# Interface substitutions in an antibody against a HicA toxin

The starting design is an antibody Fv directed at a HicA-family addiction module toxin from Caldithrix sp. RBG_13_44_9.

Target: MSGRATIDLKVVRKKLRKLGFEEFKGAKHEKWKHPDGRIVMLSRGNQDVGPTLLKSICSQAIIDVHTFLKT

Starting design: VH: QVQLVQSGAEVKKPGSSVKVSCKASGGTDSNILISWVRQAPGQGLEWMGWIMLIPGGKNYAQKFQGRVIITADESSNTAYMELNSLKSEDTAVYYCAKIRIYYSSSSGSILTAILDIWGQGTMVTVSS VL: DIVLTQTPLSLPVSLGDQASISCRSSQSLLDSYGNNNLHWYLQKPGQSPKLLIYKASNRFSGVPDRFSGSGSGTDFTLKISRVEAEDLGVYFCSQPMTLLGFTFGAGTKLELK

Folding the sequences together gives this model.
Amino acid sequence: MSGRATIDLKVVRKKLRKLGFEEFKGAKHEKWKHPDGRIVMLSRGNQDVGPTLLKSICSQAIIDVHTFLKT
Amino acid sequence: QVQLVQSGAEVKKPGSSVKVSCKASGGTDSNILISWVRQAPGQGLEWMGWIMLIPGGKNYAQKFQGRVIITADESSNTAYMELNSLKSEDTAVYYCAKIRIYYSSSSGSILTAILDIWGQGTMVTVSS
Amino acid sequence: DIVLTQTPLSLPVSLGDQASISCRSSQSLLDSYGNNNLHWYLQKPGQSPKLLIYKASNRFSGVPDRFSGSGSGTDFTLKISRVEAEDLGVYFCSQPMTLLGFTFGAGTKLELK
Repeated sequence: MSGRATIDLKVVRKKLRKLGFEEFKGAKHEKWKHPDGRIVMLSRGNQDVGPTLLKSICSQAIIDVHTFLKT
Repeated sequence: QVQLVQSGAEVKKPGSSVKVSCKASGGTDSNILISWVRQAPGQGLEWMGWIMLIPGGKNYAQKFQGRVIITADESSNTAYMELNSLKSEDTAVYYCAKIRIYYSSSSGSILTAILDIWGQGTMVTVSS
Repeated sequence: DIVLTQTPLSLPVSLGDQASISCRSSQSLLDSYGNNNLHWYLQKPGQSPKLLIYKASNRFSGVPDRFSGSGSGTDFTLKISRVEAEDLGVYFCSQPMTLLGFTFGAGTKLELK
């Protein structure tokens, strides 16, 4: 069942930066903002991103999972 | 397809607040973005802000910053718009509308956005 | 801030006439992908607005081919080749600032003479 592998949160942050998101410092929760108005909220404390959290991140980023993973 | 149903008409006194609801139903979309737009009698359309129905982003028009509060309840698929310190010039029909995003799958950039589905509108009358 | 200026504000017509509505933007709406991000909505009397044309020239699903949009950059036109009674109402041009907001023109009322 390797198709349910997790992704390191550091990799997710790198992909968000490549997509043009910038970390918004000082927020209570980890928040990433894009100049076009998109916002992604990340849960504090998670080091691995499973399929459910990945889907949520992609929904917030308004991008399909395949495009996000290929980034 | 998605339908947007708004709460009923309201009559308010100056200085009070109004909270209009917008329930989304009938679609399969996992993430619905709701925009609020108002129209004073005989006037044009004025954008107020938007929100995701899932926890995430929202934004307000500069004109309404500080007076408008837009919220969402994911469990009921409902967005709310609250306008405070009402004045007679706030008399308008308030619409919610679904934002449809067109994006580049190769770059992940937003190409454009439209308001593809609109609620029926909620008349808010502010009078002494 | 982007300002959309529509002309005319009122357009009296007879059924069967050709109608032409202009929208001018204070800034170019042509993006780096070659798309003109200008949309047209129709609000019929007593109804909510409905999308007609997106990205300057693309008819939305179910919109009759008597509606056509054209233009680029700052100057855009909506044409109706033969006005029907169901076409009466107020036409708005709009541009999105992606998810930062939306701007609307003041509207053009298409009405019977």

Nothing has been assayed: structures and binding effects alike are model predictions. Numbering is sequential along each chain. Antibody residues are marked HC (heavy chain) or LC (light chain), and unmarked residues belong to the target.

HC M52 and HC I101 meet at I62, flanked by hydrogen bonds from HC N31 to S59 and from HC Y103 to D64. Further along CDR-H3, HC G108 and HC I110 engage R38, while CDR-L3 lies against D36 and G37. This is the first working design, and substitutions carry forward only when a round improves on it.

## Round 1

HC G56->R and HC S107->T alter glancing contacts with Q60 and L19, HC I101->R replaces a partner of I62, and HC G108->N changes a glycine whose backbone bonds to R38. Predicted affinity decreases sharply. No reliable pose emerges, though a charge beside hydrophobic I62 is a plausible cost.

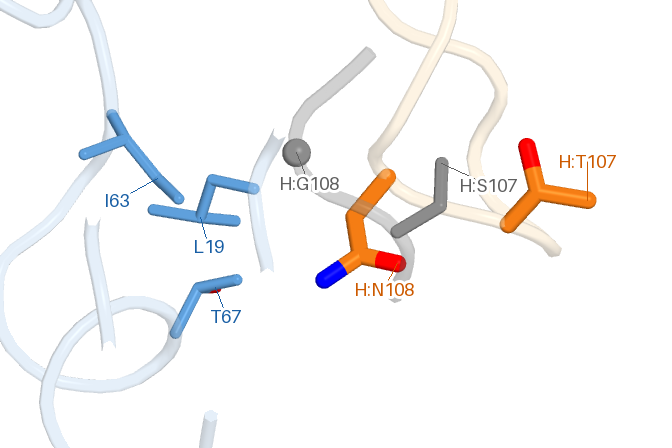
HC G108->N and HC S107->T overlaid on the earlier pose, with old side chains gray, new ones orange, and target L19, I63 and T67 blue. Only one of the repeated predictions is pictured each time, with dashes for its possible hydrogen bonds; the text goes by what most predictions agree on, which may be fewer bonds.

## Round 2

HC G57->D adds an acid where glycine grazes I39, and HC I110->Y replaces the side chain resting on R38. Predicted affinity is much lower, and the binding mode is uncertain. The rigid ring may fit R38 less well than isoleucine does.

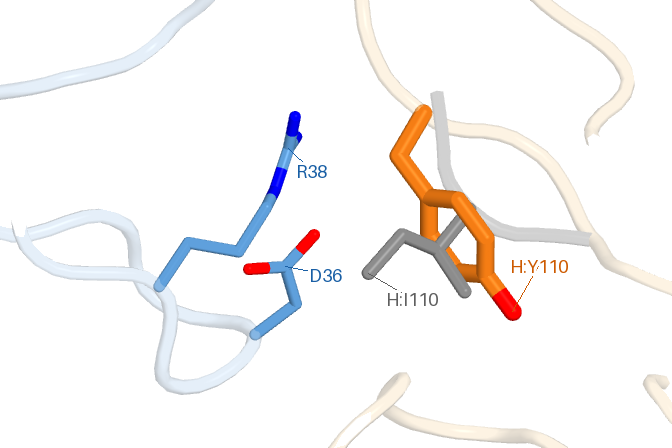
HC I110->Y with D36 and R38.

## Round 3

HC G57->R and HC S109->Y enlarge residues that only brush I39 and R38. The pair is expected to reduce affinity. New contacts cannot be assigned, but CDR-H2 may depend on glycine's backbone freedom.

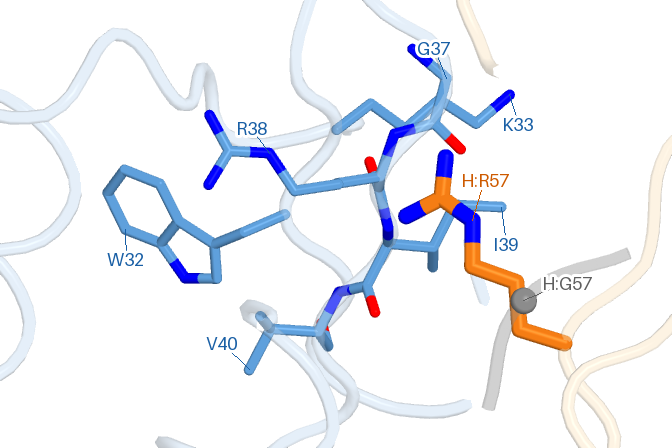
HC G57->R overlaid on the earlier pose, near G37, R38 and I39.

## Round 4

HC G56->D and HC S107->F change marginal neighbors of Q60 and L19. Predicted affinity decreases. The variant has no dependable pose, and such faint original contacts do not explain the loss.

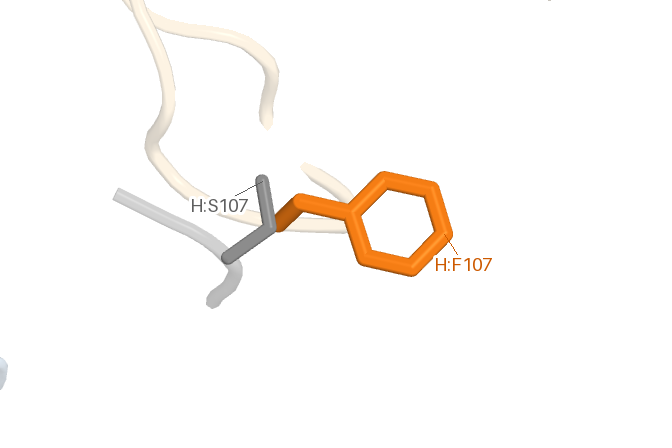
HC S107->F overlaid on the earlier pose, with no target residue close enough to draw.

## Round 5

HC G108->W and HC I110->T both affect R38, which the glycine holds through its backbone and the isoleucine through packing. Predicted affinity decreases greatly, leaving the placement unresolved. Tryptophan may distort the loop, while threonine offers less nonpolar surface to the arginine's aliphatic stem.

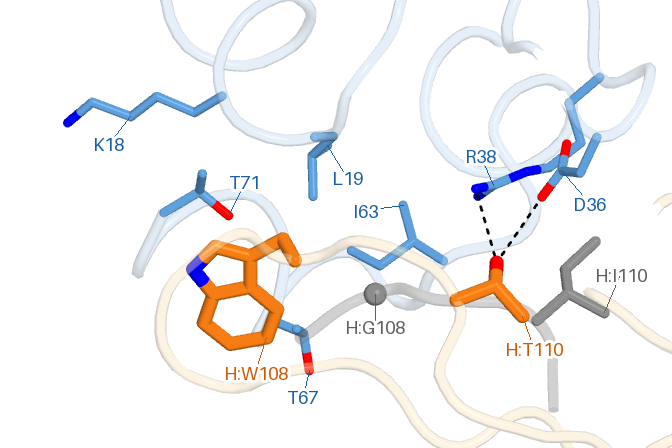
HC G108->W and HC I110->T with target residues including L19, D36 and R38.

## Round 6

HC P55->R and HC G56->A alter residues skimming Q60. They accompany HC Y103->F, at the tyrosine contacting I63 and bonding to D64, and LC T98->R, at a contact with D36. Predicted affinity is lower. Without a trustworthy structure the cause is open, although removing proline could loosen CDR-H2.

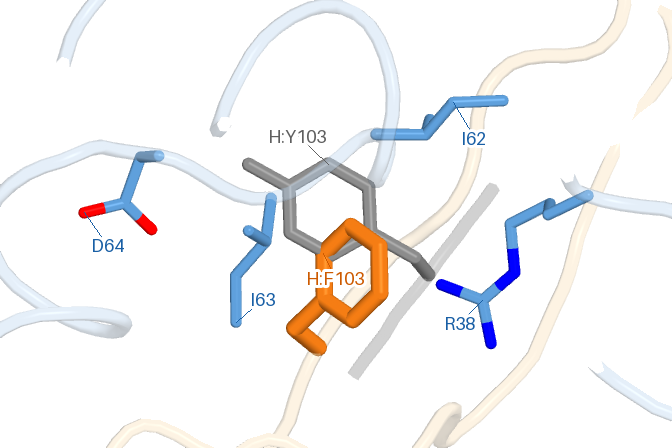
HC Y103->F with R38, I62, I63 and D64.

## Round 7

HC G57->V and HC I101->M change a faint contact with I39 and a firmer one with I62. LC T98->K and LC L99->Q replace the residues holding D36 by packing and a backbone hydrogen bond, respectively. The set is expected to reduce affinity substantially. Its geometry is uncertain, but flexible methionine may cover I62 less snugly than a branched side chain.

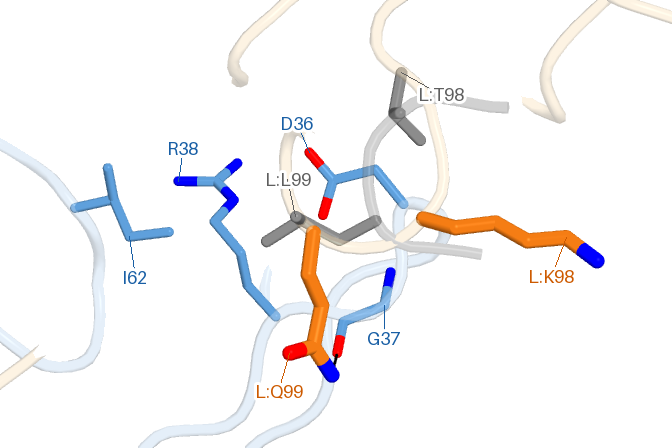
LC L99->Q and LC T98->K with D36, G37, R38 and I62.

## Round 8

HC M52->Y alters packing against Q60 and I62, HC I110->N against R38, and LC L100->F against D36 and G37. HC S105->D changes a serine just reaching T67. Predicted affinity is far lower, with no settled pose. Aromatic crowding and lost nonpolar contact at R38 are both possible causes.

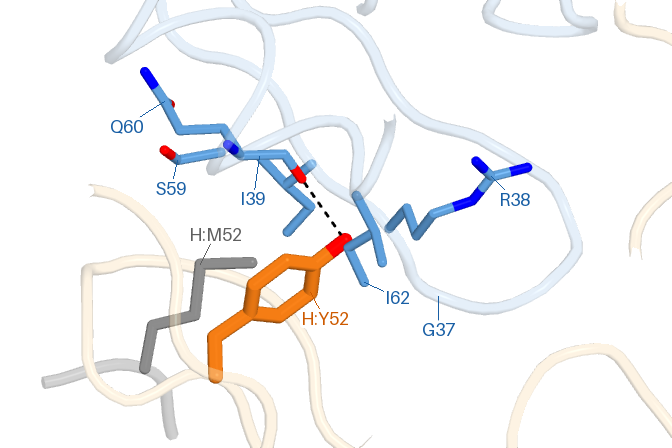
HC M52->Y with target residues including S59, Q60 and I62.

## Round 9

HC S30->A changes a slight contact with S59, while HC I101->Q, HC Y103->L and LC L99->F replace the partners of I62, of I63 and D64, and of the D36 backbone. Predicted affinity decreases. The new interface is undetermined, though polar glutamine seems a poor match for I62.

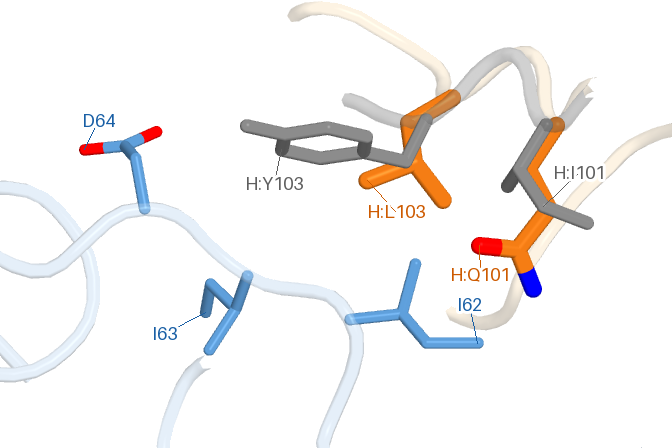
HC Y103->L and HC I101->Q overlaid on the earlier pose, near I62, I63 and D64.

## Round 10

HC N31->Y and LC L99->F put rings at positions hydrogen-bonded to the backbones of S59 and D36. They are expected to reduce affinity. No clear pose results, and one inference is that these sites accommodate bulk poorly.

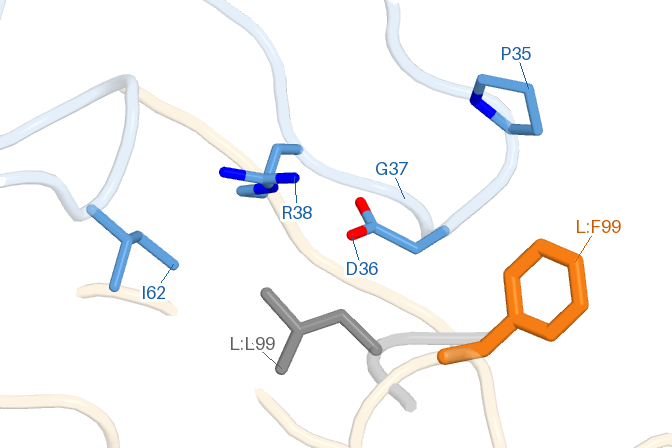
LC L99->F with target residues including P35, D36 and G37.

## Round 11

HC Y103->N removes the ring that lies against I63 and bonds to the backbone and side chain of D64. LC D31->N neutralizes a CDR-L1 residue with no persistent target contact. Predicted affinity increases, and both substitutions enter the working design.

HC N103 now bonds to the I62 backbone, and HC N59 gains a bond to the G37 backbone. The D64 bonds thus appear dispensable, perhaps because the short amide allows a better seating. A contribution from the light-chain charge change cannot be excluded.

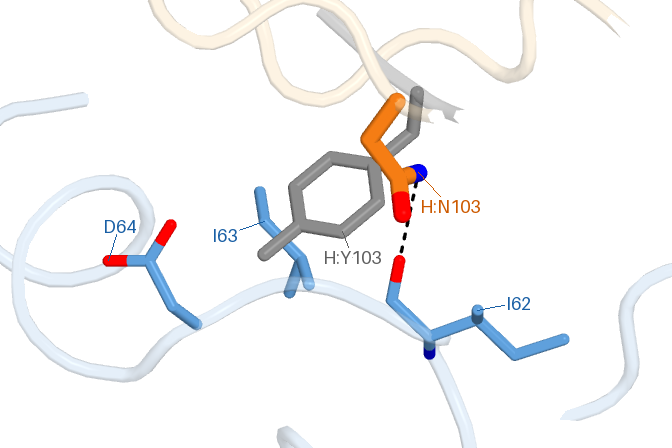
HC Y103->N with I62, I63 and D64.

## Round 12

HC N31->R replaces the asparagine that bonds to and rests against S59. HC S30->G, HC P55->V and HC G57->Y alter light contacts with S59, Q60 and I39. Relative to the updated working design, predicted affinity is much lower. The pose is unreliable, and changing glycines and proline may reshape CDR-H1 and CDR-H2.

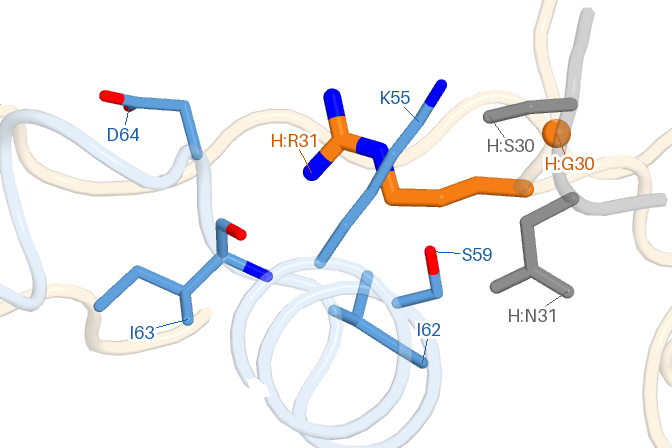
HC N31->R and HC S30->G with target residues including K55, S59 and D64.

## Round 13

HC N31->Q lengthens the amide at S59, and LC L99->H replaces the leucine that bonds to D36 through its backbone and touches G37. Predicted affinity decreases steeply. New contacts are unknown, but either the extra reach or the polar ring could spoil a close fit.

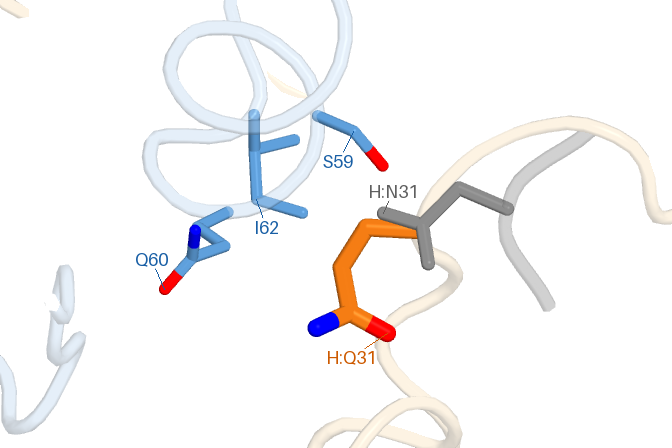
HC N31->Q with S59, Q60 and I62.

## Round 14

HC L33->W and HC S105->H enlarge residues grazing I62 and T67. HC N59->R changes a hydrogen-bond partner of G37, and LC L99->V shortens the leucine at D36 and G37. The combination is expected to reduce affinity greatly. It cannot be placed reliably, and tryptophan may be too large beside I62.

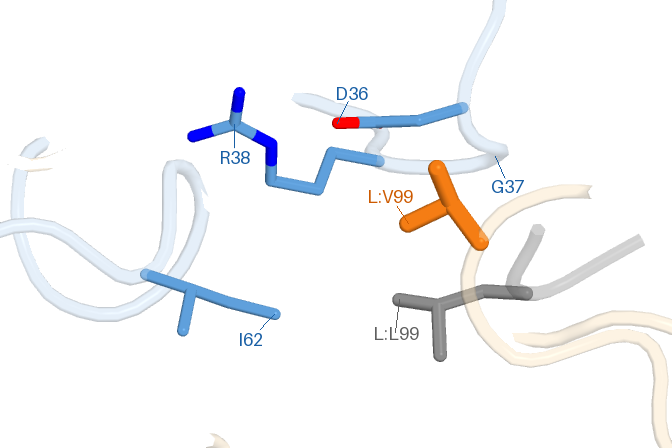
LC L99->V overlaid on the earlier pose, near D36, G37, R38 and I62.

## Round 15

HC N103->I removes the amide bonded to the I62 backbone, while LC T98->S, LC L99->I and LC L100->Y rework the segment along D36 and G37. Predicted affinity is far lower. With no credible pose, the lost amide and a reshaped CDR-L3 both remain candidate explanations.

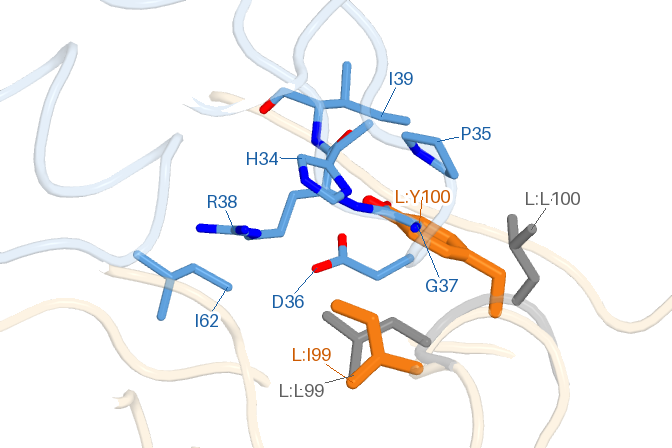
LC L100->Y and LC L99->I overlaid on the earlier pose, near D36, G37 and R38.

## Round 16

HC L33->V and HC I101->V trim side chains around I62, which the leucine scarcely reaches and the isoleucine lies against. Predicted affinity is higher, and both valines are kept.

Each valine packs against I62. HC W50 gains contact with G37 and R38, and the HC P55 backbone bonds to Q60. The bond from HC N59 to G37 disappears, as do the LC T98 contact and LC L99 backbone bond with D36. Smaller hydrophobic residues probably let the target settle closer to the heavy chain.

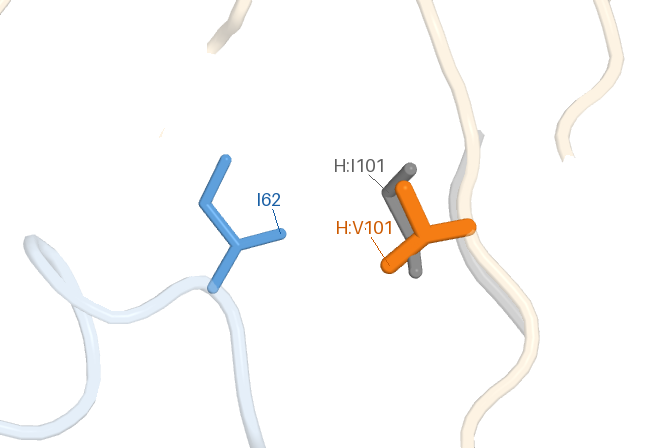
HC I101->V beside I62, with the old binder overlaid on the new pose.

## Round 17

HC V33->P changes a partner of I62, HC M52->N one of Q60 and I62, and HC I54->F one of S59. HC S109->R extends a serine that now brushes L19. Together they are expected to enhance affinity, and all are retained.

HC P33 and HC N52 stay against I62, and the asparagine also bonds to the S59 and Q60 backbones. HC F54 lies on Q60, HC R109 bonds to the K18 backbone, and HC P55 gains I39 and M41. The bonds from HC N31 to S59 and HC P55 to Q60 are lost. Backbone groups at a helix end often lack partners, which may explain why an amide suits this site, although no substitution is isolated.

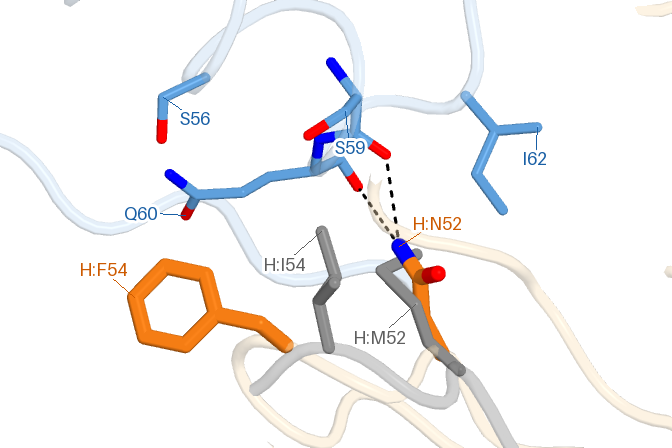
HC M52->N and HC I54->F with S56, S59, Q60 and I62.

## The final design and the target's preferences

The round 17 design is the best overall, with predicted affinity far higher than at the start. It carries HC L33->P, HC M52->N, HC I54->F, HC I101->V, HC Y103->N, HC S109->R and LC D31->N.

Final design: VH: QVQLVQSGAEVKKPGSSVKVSCKASGGTDSNIPISWVRQAPGQGLEWMGWINLFPGGKNYAQKFQGRVIITADESSNTAYMELNSLKSEDTAVYYCAKIRVYNSSSSGRILTAILDIWGQGTMVTVSS VL: DIVLTQTPLSLPVSLGDQASISCRSSQSLLNSYGNNNLHWYLQKPGQSPKLLIYKASNRFSGVPDRFSGSGSGTDFTLKISRVEAEDLGVYFCSQPMTLLGFTFGAGTKLELK

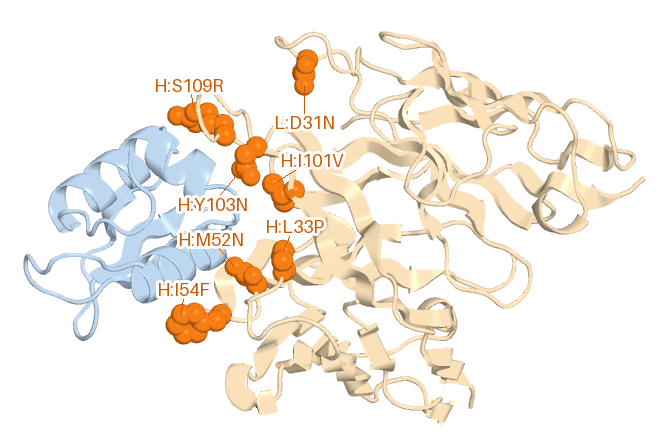
The final complex, with the target pale blue, the binder pale orange, and side chains that differ from the start as orange spheres.

The predictions favor compact side chains around I62: nonpolar at HC P33 and HC V101, and a short amide at HC N52 that also reaches the target backbone. Around this center, they favor a small polar HC N103 beside I63, an aromatic HC F54 on Q60, HC P55 against I39 and M41, and a long hydrogen-bond donor, HC R109, toward K18. The D36–R38 stretch, despite its charges, is covered mainly by hydrophobic HC W50, HC I110, LC L99 and LC L100, with hydrogen bonds to its backbone from HC W50 and HC K58.

The predictions disfavor large rings at HC positions 33 and 52, long or polar residues at HC position 101, and enlargement of HC N31. Predicted affinity also decreases in every round that replaces HC P55, HC G56, HC G57, HC G108, HC I110 or LC positions 98–100. Because substitutions always come in groups, these preferences are inferred from combinations and remain tentative for any single position.